Scientist: The target is an ATPase AAA-type core domain-containing protein, with this sequence: MIRQLPLDLERPDRFSRDSFATNAALQDVLDVLLNPQDWISPHLILHGPAGTGKTHLAHVFAAETGARLLAPDDTRQLDLATLGGSYVVDDAEIASEEALFHLSNHVQKTGQQLVLTTKKQPIVWQTALPDLTSRLRAMRLIVLPEPDEELLAAVLKRLFAQRFIQPSDDTLAYLSARIERSVPSAQKIVTELEHHANGRAFNKTLIRDFLEQSETLFDDDDL

The starting minibinder is: SKSRTIFVPVGGKYIPIKLNTKDKKILKKQIETLDDIFDKYVDDPDYVFFLENLILYLEERLK

In silico complex, binder last:
């Protein structure tokens, strides 16, 4: 079972002081998606949890290449005898297994492309088709990066602004360094902090007080 | 630095965004459009992630 530990071998290690570091990972994924002629295999999996932009990246690919975008329910209604062109299957772990198998064969045979988006790695899928399982395990897997601190701070700033709150850049940086690095966590934290503040100023003292009240979640009860 | 246009999905339509333009009027208009989209779709975490990355990229080019 050699392929259980996917590596980001296609991710360039290009970080520079003057590049927008938050967009370097996005730009690298876009470079892959926008240059399908350079793919070794016609299949690609975009994997990541909610808040990593996988579906929207798949839409960018579809718009650029003319690929037909399928939701899981669309795969159950697909006429498998008349496949043509390239495809995107969103949330592929809940799509029709028969459709995935035929789509993967079609793009291989015709020189087209198949992009799958997934929240779960293919190894945990329960499939009735052994050949599909083998195909999924062989597909190129791109694991989408989590937001870095700068992107997370920028997201926090926008979320607070929608509530007419403008914390300082130092306060935003303080918060972004101390929360889980995900957009859903940022959304949750903004709501919880607004409730905790109860009209007080949004500064480091408020955030420190909030985080200290939450520290039992870190220290004691995960075991 | 090639000019590259991507097509951002918005409610069943696609909006072209020029990534590498040097025209500041175009950059400002694109940022304004994406800001409006962000405000309308703030509850979708995948959209928020994608849009903020794109907005930050365009803002750096405006400088």
């Amino acid at each position: 079972m050699i392929r259980q530990l996917p590596l980001d071998l296609e991710r360039p290690d290009r970080f520079s002081r003057d590049s927008f570091a938050t967009n370097a990972a996005l730009q690298d994924v876009l470079d892959v998606l926008l240059n399908p002629q350079d793919w070794i295999s016609p299949h690609l999996i975009l994997h990541g949890p909610a808040g990593t932009g996988k579906t929207h990246l798949a839409h960018v690919f579809a718009a650029e290449t003319g690929a037909r975008l399928l939701a899981p329910d669309d795969t159950r209604q697909l006429d498998l005898a008349t496949l043509g062109g390239s495809y995107v299957v969103d949330d592929a772990e809940i799509a029709s297994e028969e459709a995935l198998f035929h789509l993967s064969n079609h793009v291989q045979k015709t020189g087209q492309q198949l992009v799958l988006t997934t929240k779960k790695q293919p190894i945990v899928w329960q499939t009735a088709l052994p050949d599909l399982t083998s195909r999924l395990r062989a597909m190129r897997l791109i694991v989408l990066p989590e937001p870095d601190e700068e992107l997370l701070a920028a997201v926090l700033k926008r979320l607070f602004a929608q509530r007419f709150i403008q914390p300082s850049d130092d306060t935003l940086a303080y918060l972004s360094a101390r929360i889980e690095r995900s957009v859903p966590s940022a959304q949750k934290i903004v709501t919880e902090l607004e409730h905790h503040a109860n009209g007080r100023a949004f500064n480091k003292t408020l955030i420190r007080d909030f985080l200290e009240q939450s520290e039992t979640l870190f220290d004691d009860d995960d075991l | 630095s090639k000019s590259r246009t991507i097509f951002v999905p918005v409610g069943g339509k696609y909006i072209p965004i020029k990534l590498n333009t040097k025209d500041k009027k175009i950059l400002k208009k694109q940022i304004e459009t994406l800001d409006d989209i962000f405000d309308k779709y703030v509850d979708d975490p995948d959209y928020v992630f994608f849009l903020e990355n794109l907005i930050l990229y365009l803002e750096e080019r405006l400088k």

Colleague: All structures and effects discussed here are a model's predictions, plausible but not confirmed by measurement.

Scientist: What happens if the binder gets P to L at position 9 and D to E at position 39?

Colleague: Predicted binding is about the same, so the starting design remains the current lead. L9 still rests against target H59 and adds a backbone hydrogen bond to H56. E39 touches target Q162 but loses the hydrogen bonds to it, so gains and losses may cancel.

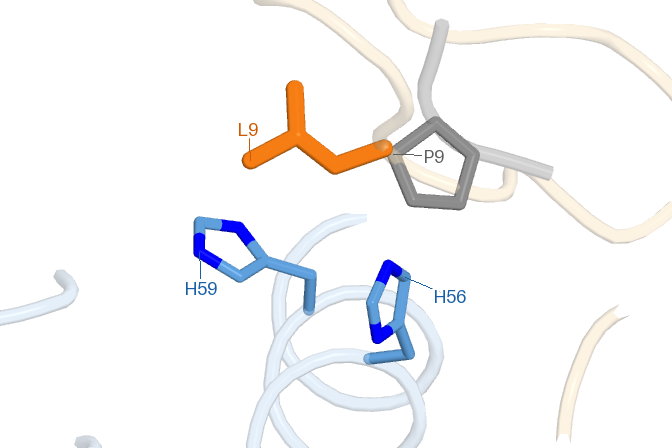
P to L at position 9 near target H56 and H59, with the old side chain gray, the new one orange and target residues blue. Only one of the repeated predictions is pictured each time, with dashes for its possible hydrogen bonds; the description keeps to bonds found in a majority of the models.

Scientist: What about L to K at position 54 and Y to D at position 57?

Colleague: That variant is expected to be a much weaker binder. Both original residues, in the second helix, only graze the target, so contacts don't explain it. The new charges might disturb the binder's own fold.

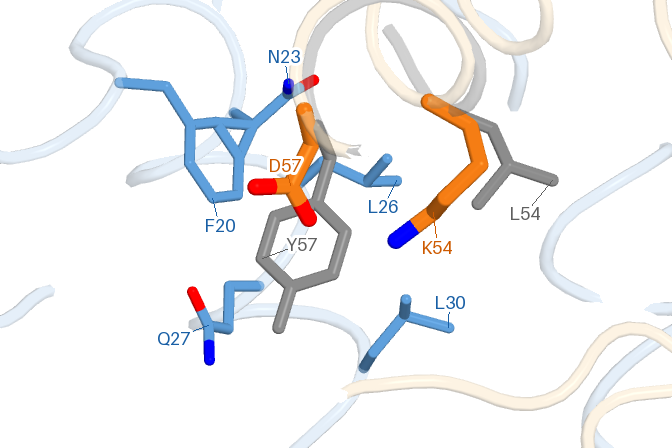
L to K at position 54 and Y to D at position 57, overlaid on the earlier pose near target N23, L26 and Q27.

Scientist: And F to Y at position 38 with Y to L at position 47?

Colleague: Predicted binding is far weaker, and the binder cannot be placed reliably. In the current lead, F38 lies against target R158 and Y47 against target H56. An added hydroxyl or a lost ring could spoil those fits.

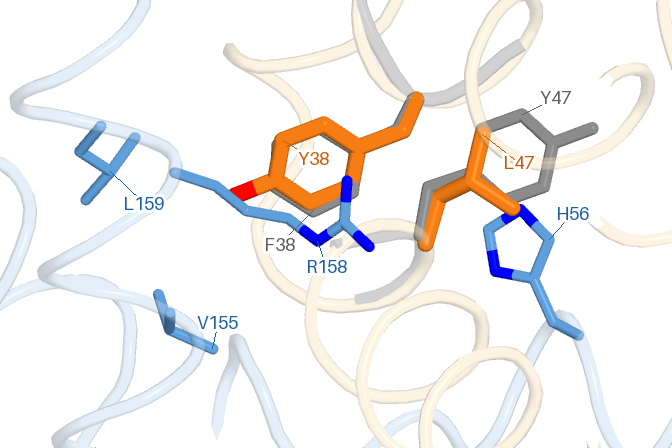
F to Y at position 38 and Y to L at position 47, overlaid on the earlier pose near target H56 and R158.

Scientist: How does I to W at position 6 fare with F to Q at position 50?

Colleague: It makes predicted binding much weaker. Binder I6 meets target V60, while F50 sits among target L26, H56, L57 and V60. This largely hydrophobic patch probably suits polar glutamine poorly, and tryptophan may be too bulky.

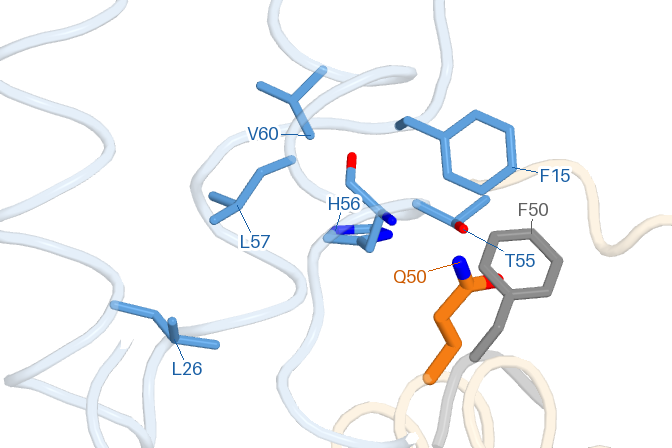
F to Q at position 50 among target L26, H56, L57 and V60.

Scientist: What follows from F to M at position 7 and D to F at position 44?

Colleague: A weaker binder is expected. M7 keeps the contact with target A63, but F44, replacing a loop residue that only brushes the target, finds no stable partner. Binder F50 also loses touch with target L26.

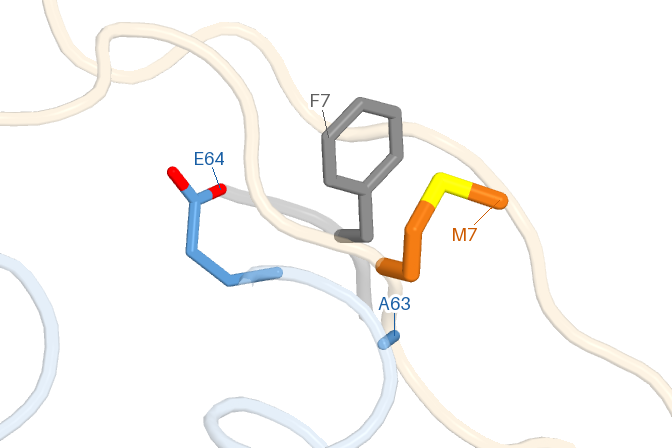
F to M at position 7 beside target A63 and E64.

Scientist: What do Y to T at position 14 and E to K at position 52 do?

Colleague: They leave predicted binding far weaker, with no trustworthy placement of the binder. Y14, on the second strand, hydrogen bonds to target H59 and rests against it and A63, which short threonine may not reach. Binder E52 lies along target L151, A154 and V155 and forms a salt bridge with R158, so reversing its charge probably brings repulsion.

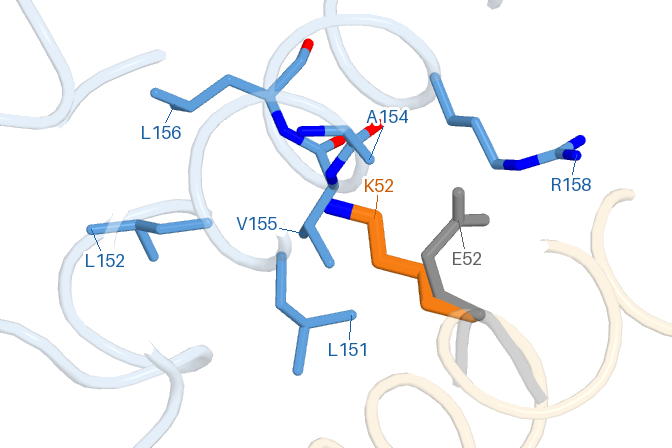
E to K at position 52, overlaid on the earlier pose near target L151, A154, V155 and R158.

Scientist: Suppose the mutations are D to Y at position 35 and V to L at position 42?

Colleague: Predicted binding is weaker. Tyrosine cannot reproduce the salt bridge from binder D35 to target R158. Leucine may also crowd the spot where V42 meets target L159 and Q162, though the new arrangement is uncertain.

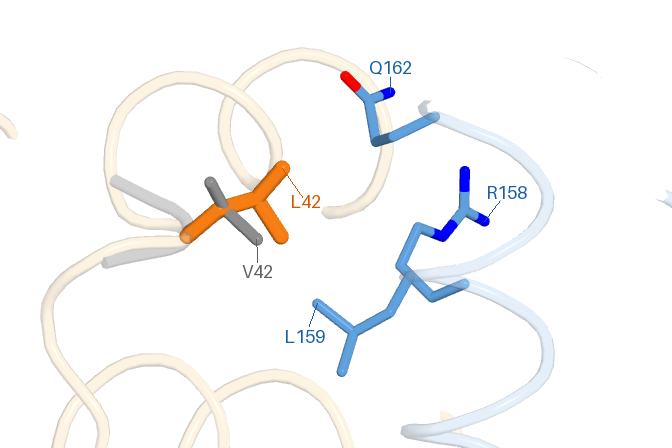
V to L at position 42 near target R158, L159 and Q162.

Scientist: And R to V at position 4 with V to T at position 48?

Colleague: This variant is also expected to be a weaker binder. Valine may not reach target L34 as R4 does, and threonine puts a hydroxyl where V48 meets the nonpolar target residues V155 and V183.

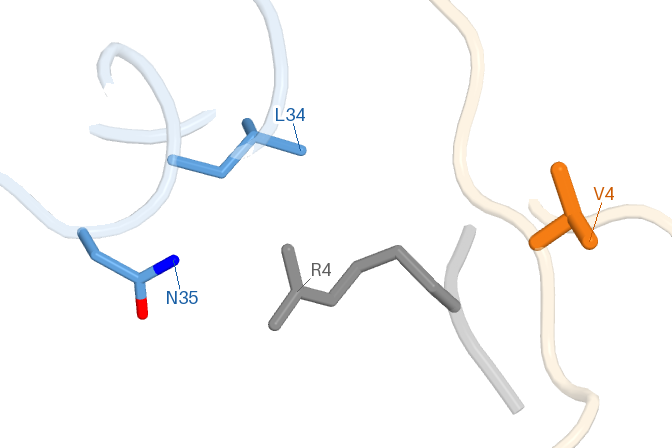
R to V at position 4, overlaid on the earlier pose near target L34 and N35.

Scientist: What about D to L at position 44 and L to K at position 56?

Colleague: Predicted binding comes out weaker. Binder D44 has little contact to lose, but L56 lies on target L151 and A154, a hydrophobic surface likely to disfavor lysine's charge.

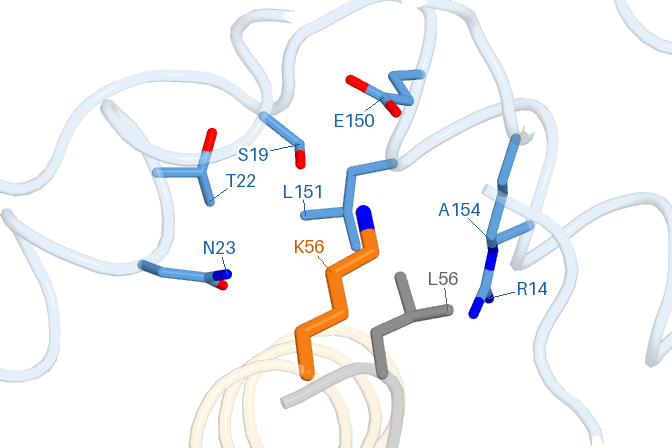
L to K at position 56 near target E150, L151 and A154.

Scientist: How about F to K at position 7 with F to A at position 49?

Colleague: Predicted binding is much stronger, and this variant becomes the current lead. K7 still touches target A63. Where F49 contacts target G51, T52, P147, L151 and V183, A49 meets only T52. Meanwhile, binder D46 trades hydrogen bonds to the backbone of target G51 and T52 for bonds to that of K54, T55 and H56, keeping G53. The smaller residue may let the carboxylate settle against these backbone amides, which suit a negative charge, though neither mutation is tested alone.

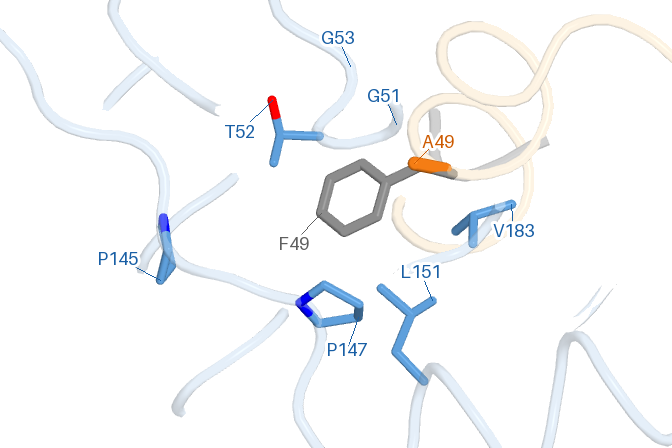
F to A at position 49 near target G51, T52, P147, L151 and V183.

Scientist: From there, what do I to V at position 6 and F to K at position 38 do?

Colleague: They give a much weaker predicted binder. I6 now reaches target L30, L34 and V60, which shorter valine may cover less well. Lysine would replace the ring against target R158 with a repelling charge.

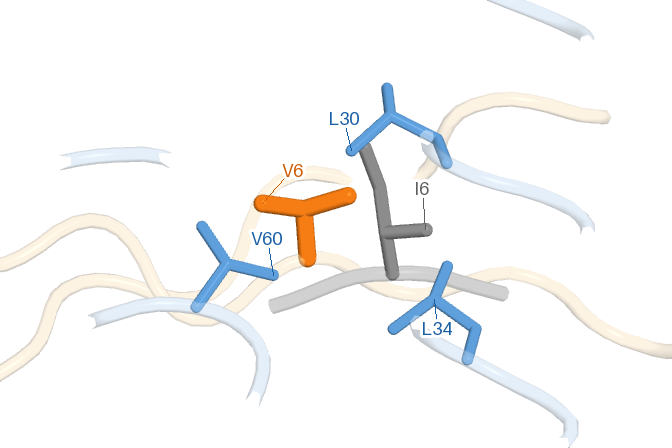
I to V at position 6 near target L30, L34 and V60.

Scientist: And Y to R at position 47 with E to K at position 52?

Colleague: Predicted binding is far weaker. Lysine again removes the salt bridge from binder E52 to target R158 and probably sets two positive charges against each other. Position 47 also gives up the ring that meets target H56.

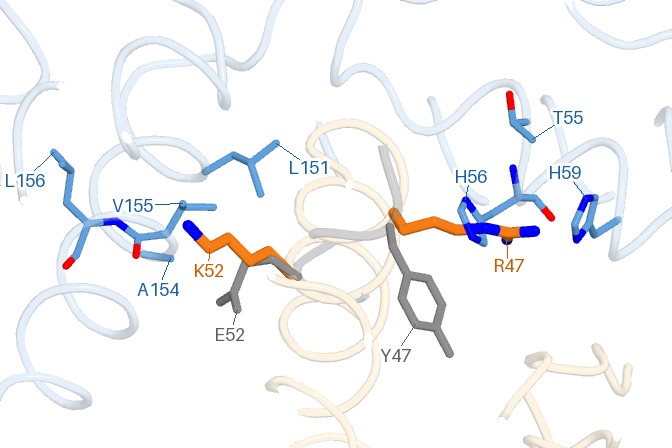
Y to R at position 47 and E to K at position 52, overlaid on the earlier pose near target H56, L151, A154 and V155.

Scientist: What about Y to F at position 47 and A to I at position 49?

Colleague: Expect a much weaker binder, with no dependable placement. Phenylalanine keeps a ring for target H56, while branched isoleucine may crowd target T52. Size alone is an incomplete explanation, since the starting design accommodates F49.

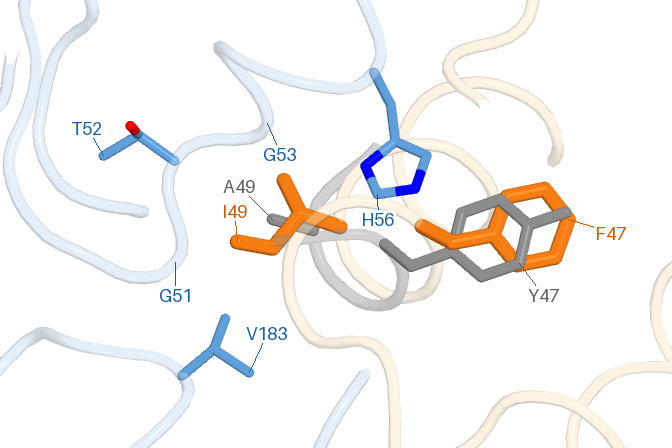
Y to F at position 47 and A to I at position 49, overlaid on the earlier pose near target T52 and H56.

Scientist: How does P to L at position 9 do with P to K at position 45?

Colleague: Predicted binding becomes much weaker. L9, by target H59, is tolerated in an earlier variant, so suspicion falls on position 45. There, proline rests on target V183 and P184, and a positive charge may be unfavorable at the start of the binder's second helix.

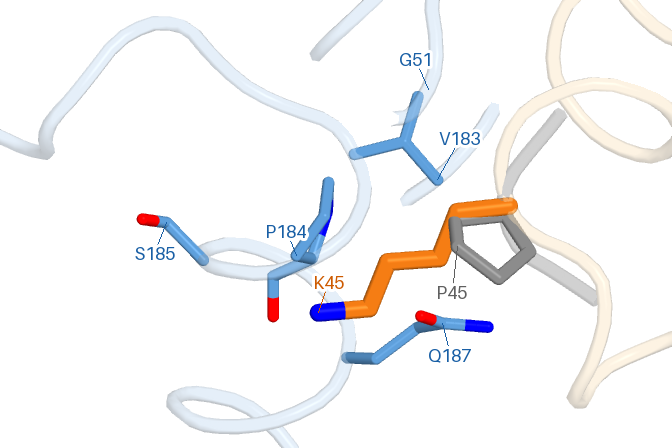
P to K at position 45, overlaid on the earlier pose near target G51, V183 and P184.

Scientist: And D to E at position 35 with P to D at position 45?

Colleague: This variant is expected to be a stronger binder and takes over as the current lead. The longer E35 keeps the salt bridge to target R158 and now also lies against it. D45 retains target V183 and P184 and adds G51, and its negative charge may suit the start of a helix. Elsewhere, binder F38 gains contact with target L159, and binder E59 pairs with target R158. Either mutation could be responsible.

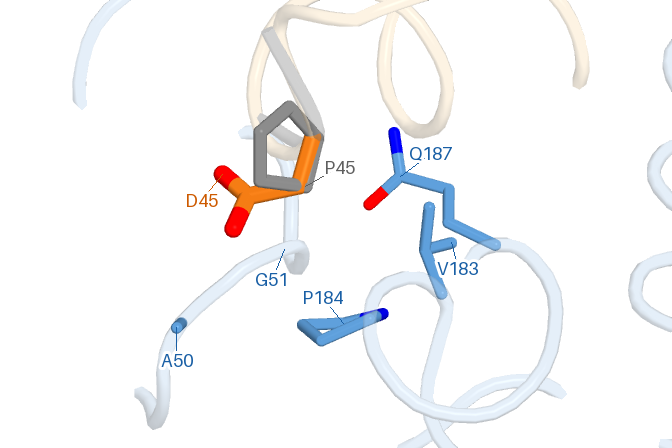
P to D at position 45 near target G51, V183 and P184.

Scientist: What comes of Y to F at position 47 and E to A at position 52?

Colleague: Predicted binding is essentially unchanged, so the current lead stays. F47 still meets target H56. A52 loses the salt bridge to target R158 and only skims L151 and V155, while binder D45 gains a hydrogen bond to target Q187. The glutamate seems dispensable in this combination.

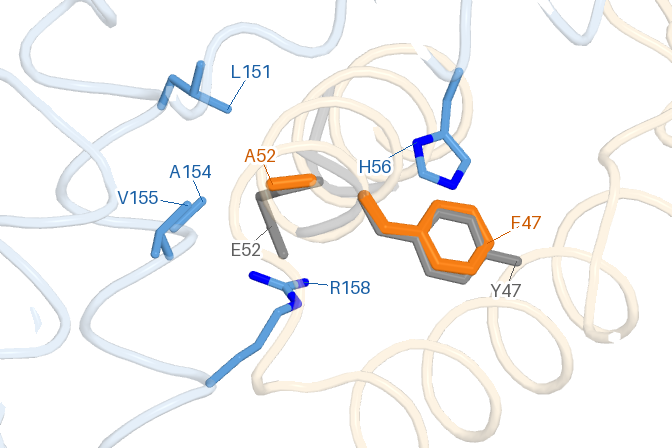
Y to F at position 47 and E to A at position 52 near target H56, L151, V155 and R158.

Scientist: What if E to A at position 52 comes with R to I at position 4?

Colleague: Then predicted binding is far weaker. A52 sheds the same contacts, while I4 loses arginine's salt bridge to target D31 and hardly reaches L34. Binder D46 also stops packing against target T55. The comparison suggests R4 matters, although the two variants differ at position 47 too.

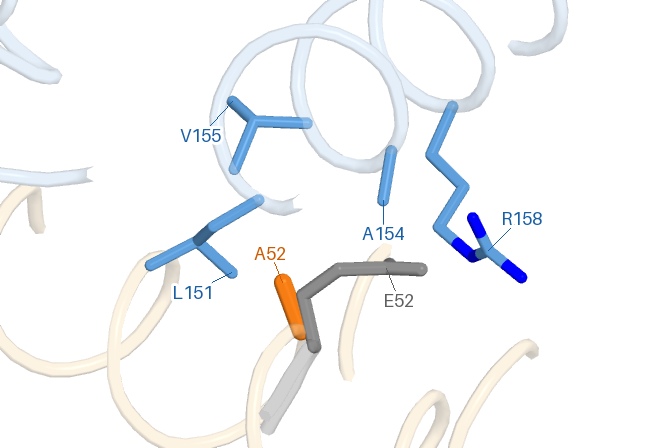
E to A at position 52 near target L151, A154, V155 and R158.

Scientist: And F to Y at position 38 with Y to F at position 47?

Colleague: A much weaker binder is predicted. Since F47 is tolerated alongside A52, the likelier cause is the added hydroxyl where F38 meets target R158 and L159, but there is no reliable structure to confirm it.

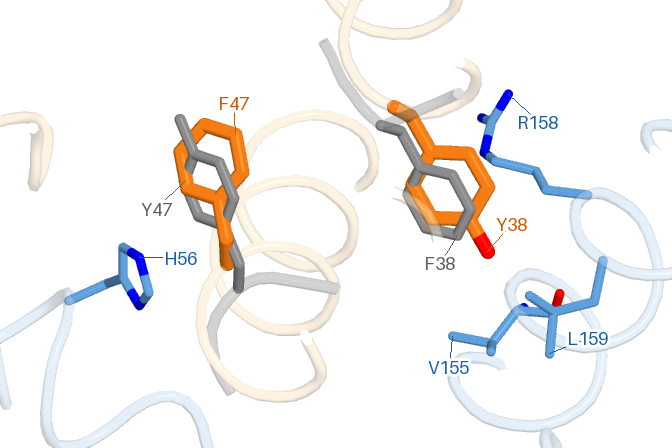
F to Y at position 38 and Y to F at position 47, overlaid on the earlier pose near target H56, R158 and L159.

Scientist: Which design is best overall?

Colleague: The one carrying K7, E35, D45 and A49, whose predicted binding is much stronger than the starting design's: SKSRTIKVPVGGKYIPIKLNTKDKKILKKQIETLEDIFDKYVDDDDYVAFLENLILYLEERLK

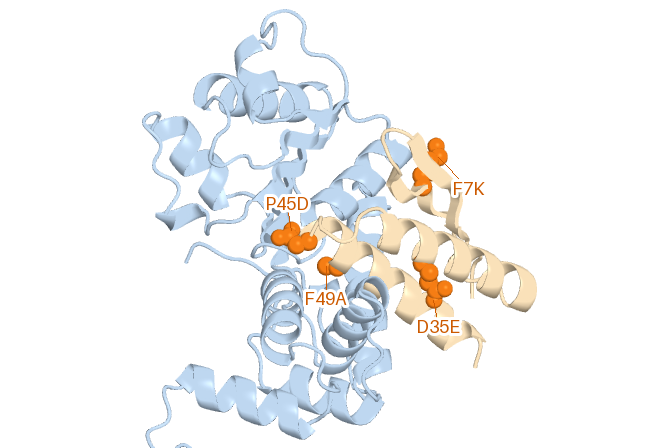
The final complex, with the target pale blue, the binder pale orange and side chains that differ from the start as orange spheres.

Scientist: So what does this target want from a binder?

Colleague: The predictions favor an aspartate at binder position 46 against the target backbone from G53 to H56, with a small residue at binder position 49 and an acidic one at 45. Around target R158, they favor the binder's acidic E35, E52 and E59 and the ring of F38. Hydrophobic I6, V42, V48, F50 and L56 cover the target's nonpolar patches, an aromatic residue at 47 meets target H56, and R4 pairs with target D31.

Because the mutations come in pairs, individual preferences remain inferences. Still, the predictions argue against lysine at binder positions 38, 45 and 52, tyrosine at 38, isoleucine at 49, and polar or charged replacements at 48, 50, 54, 56 and 57.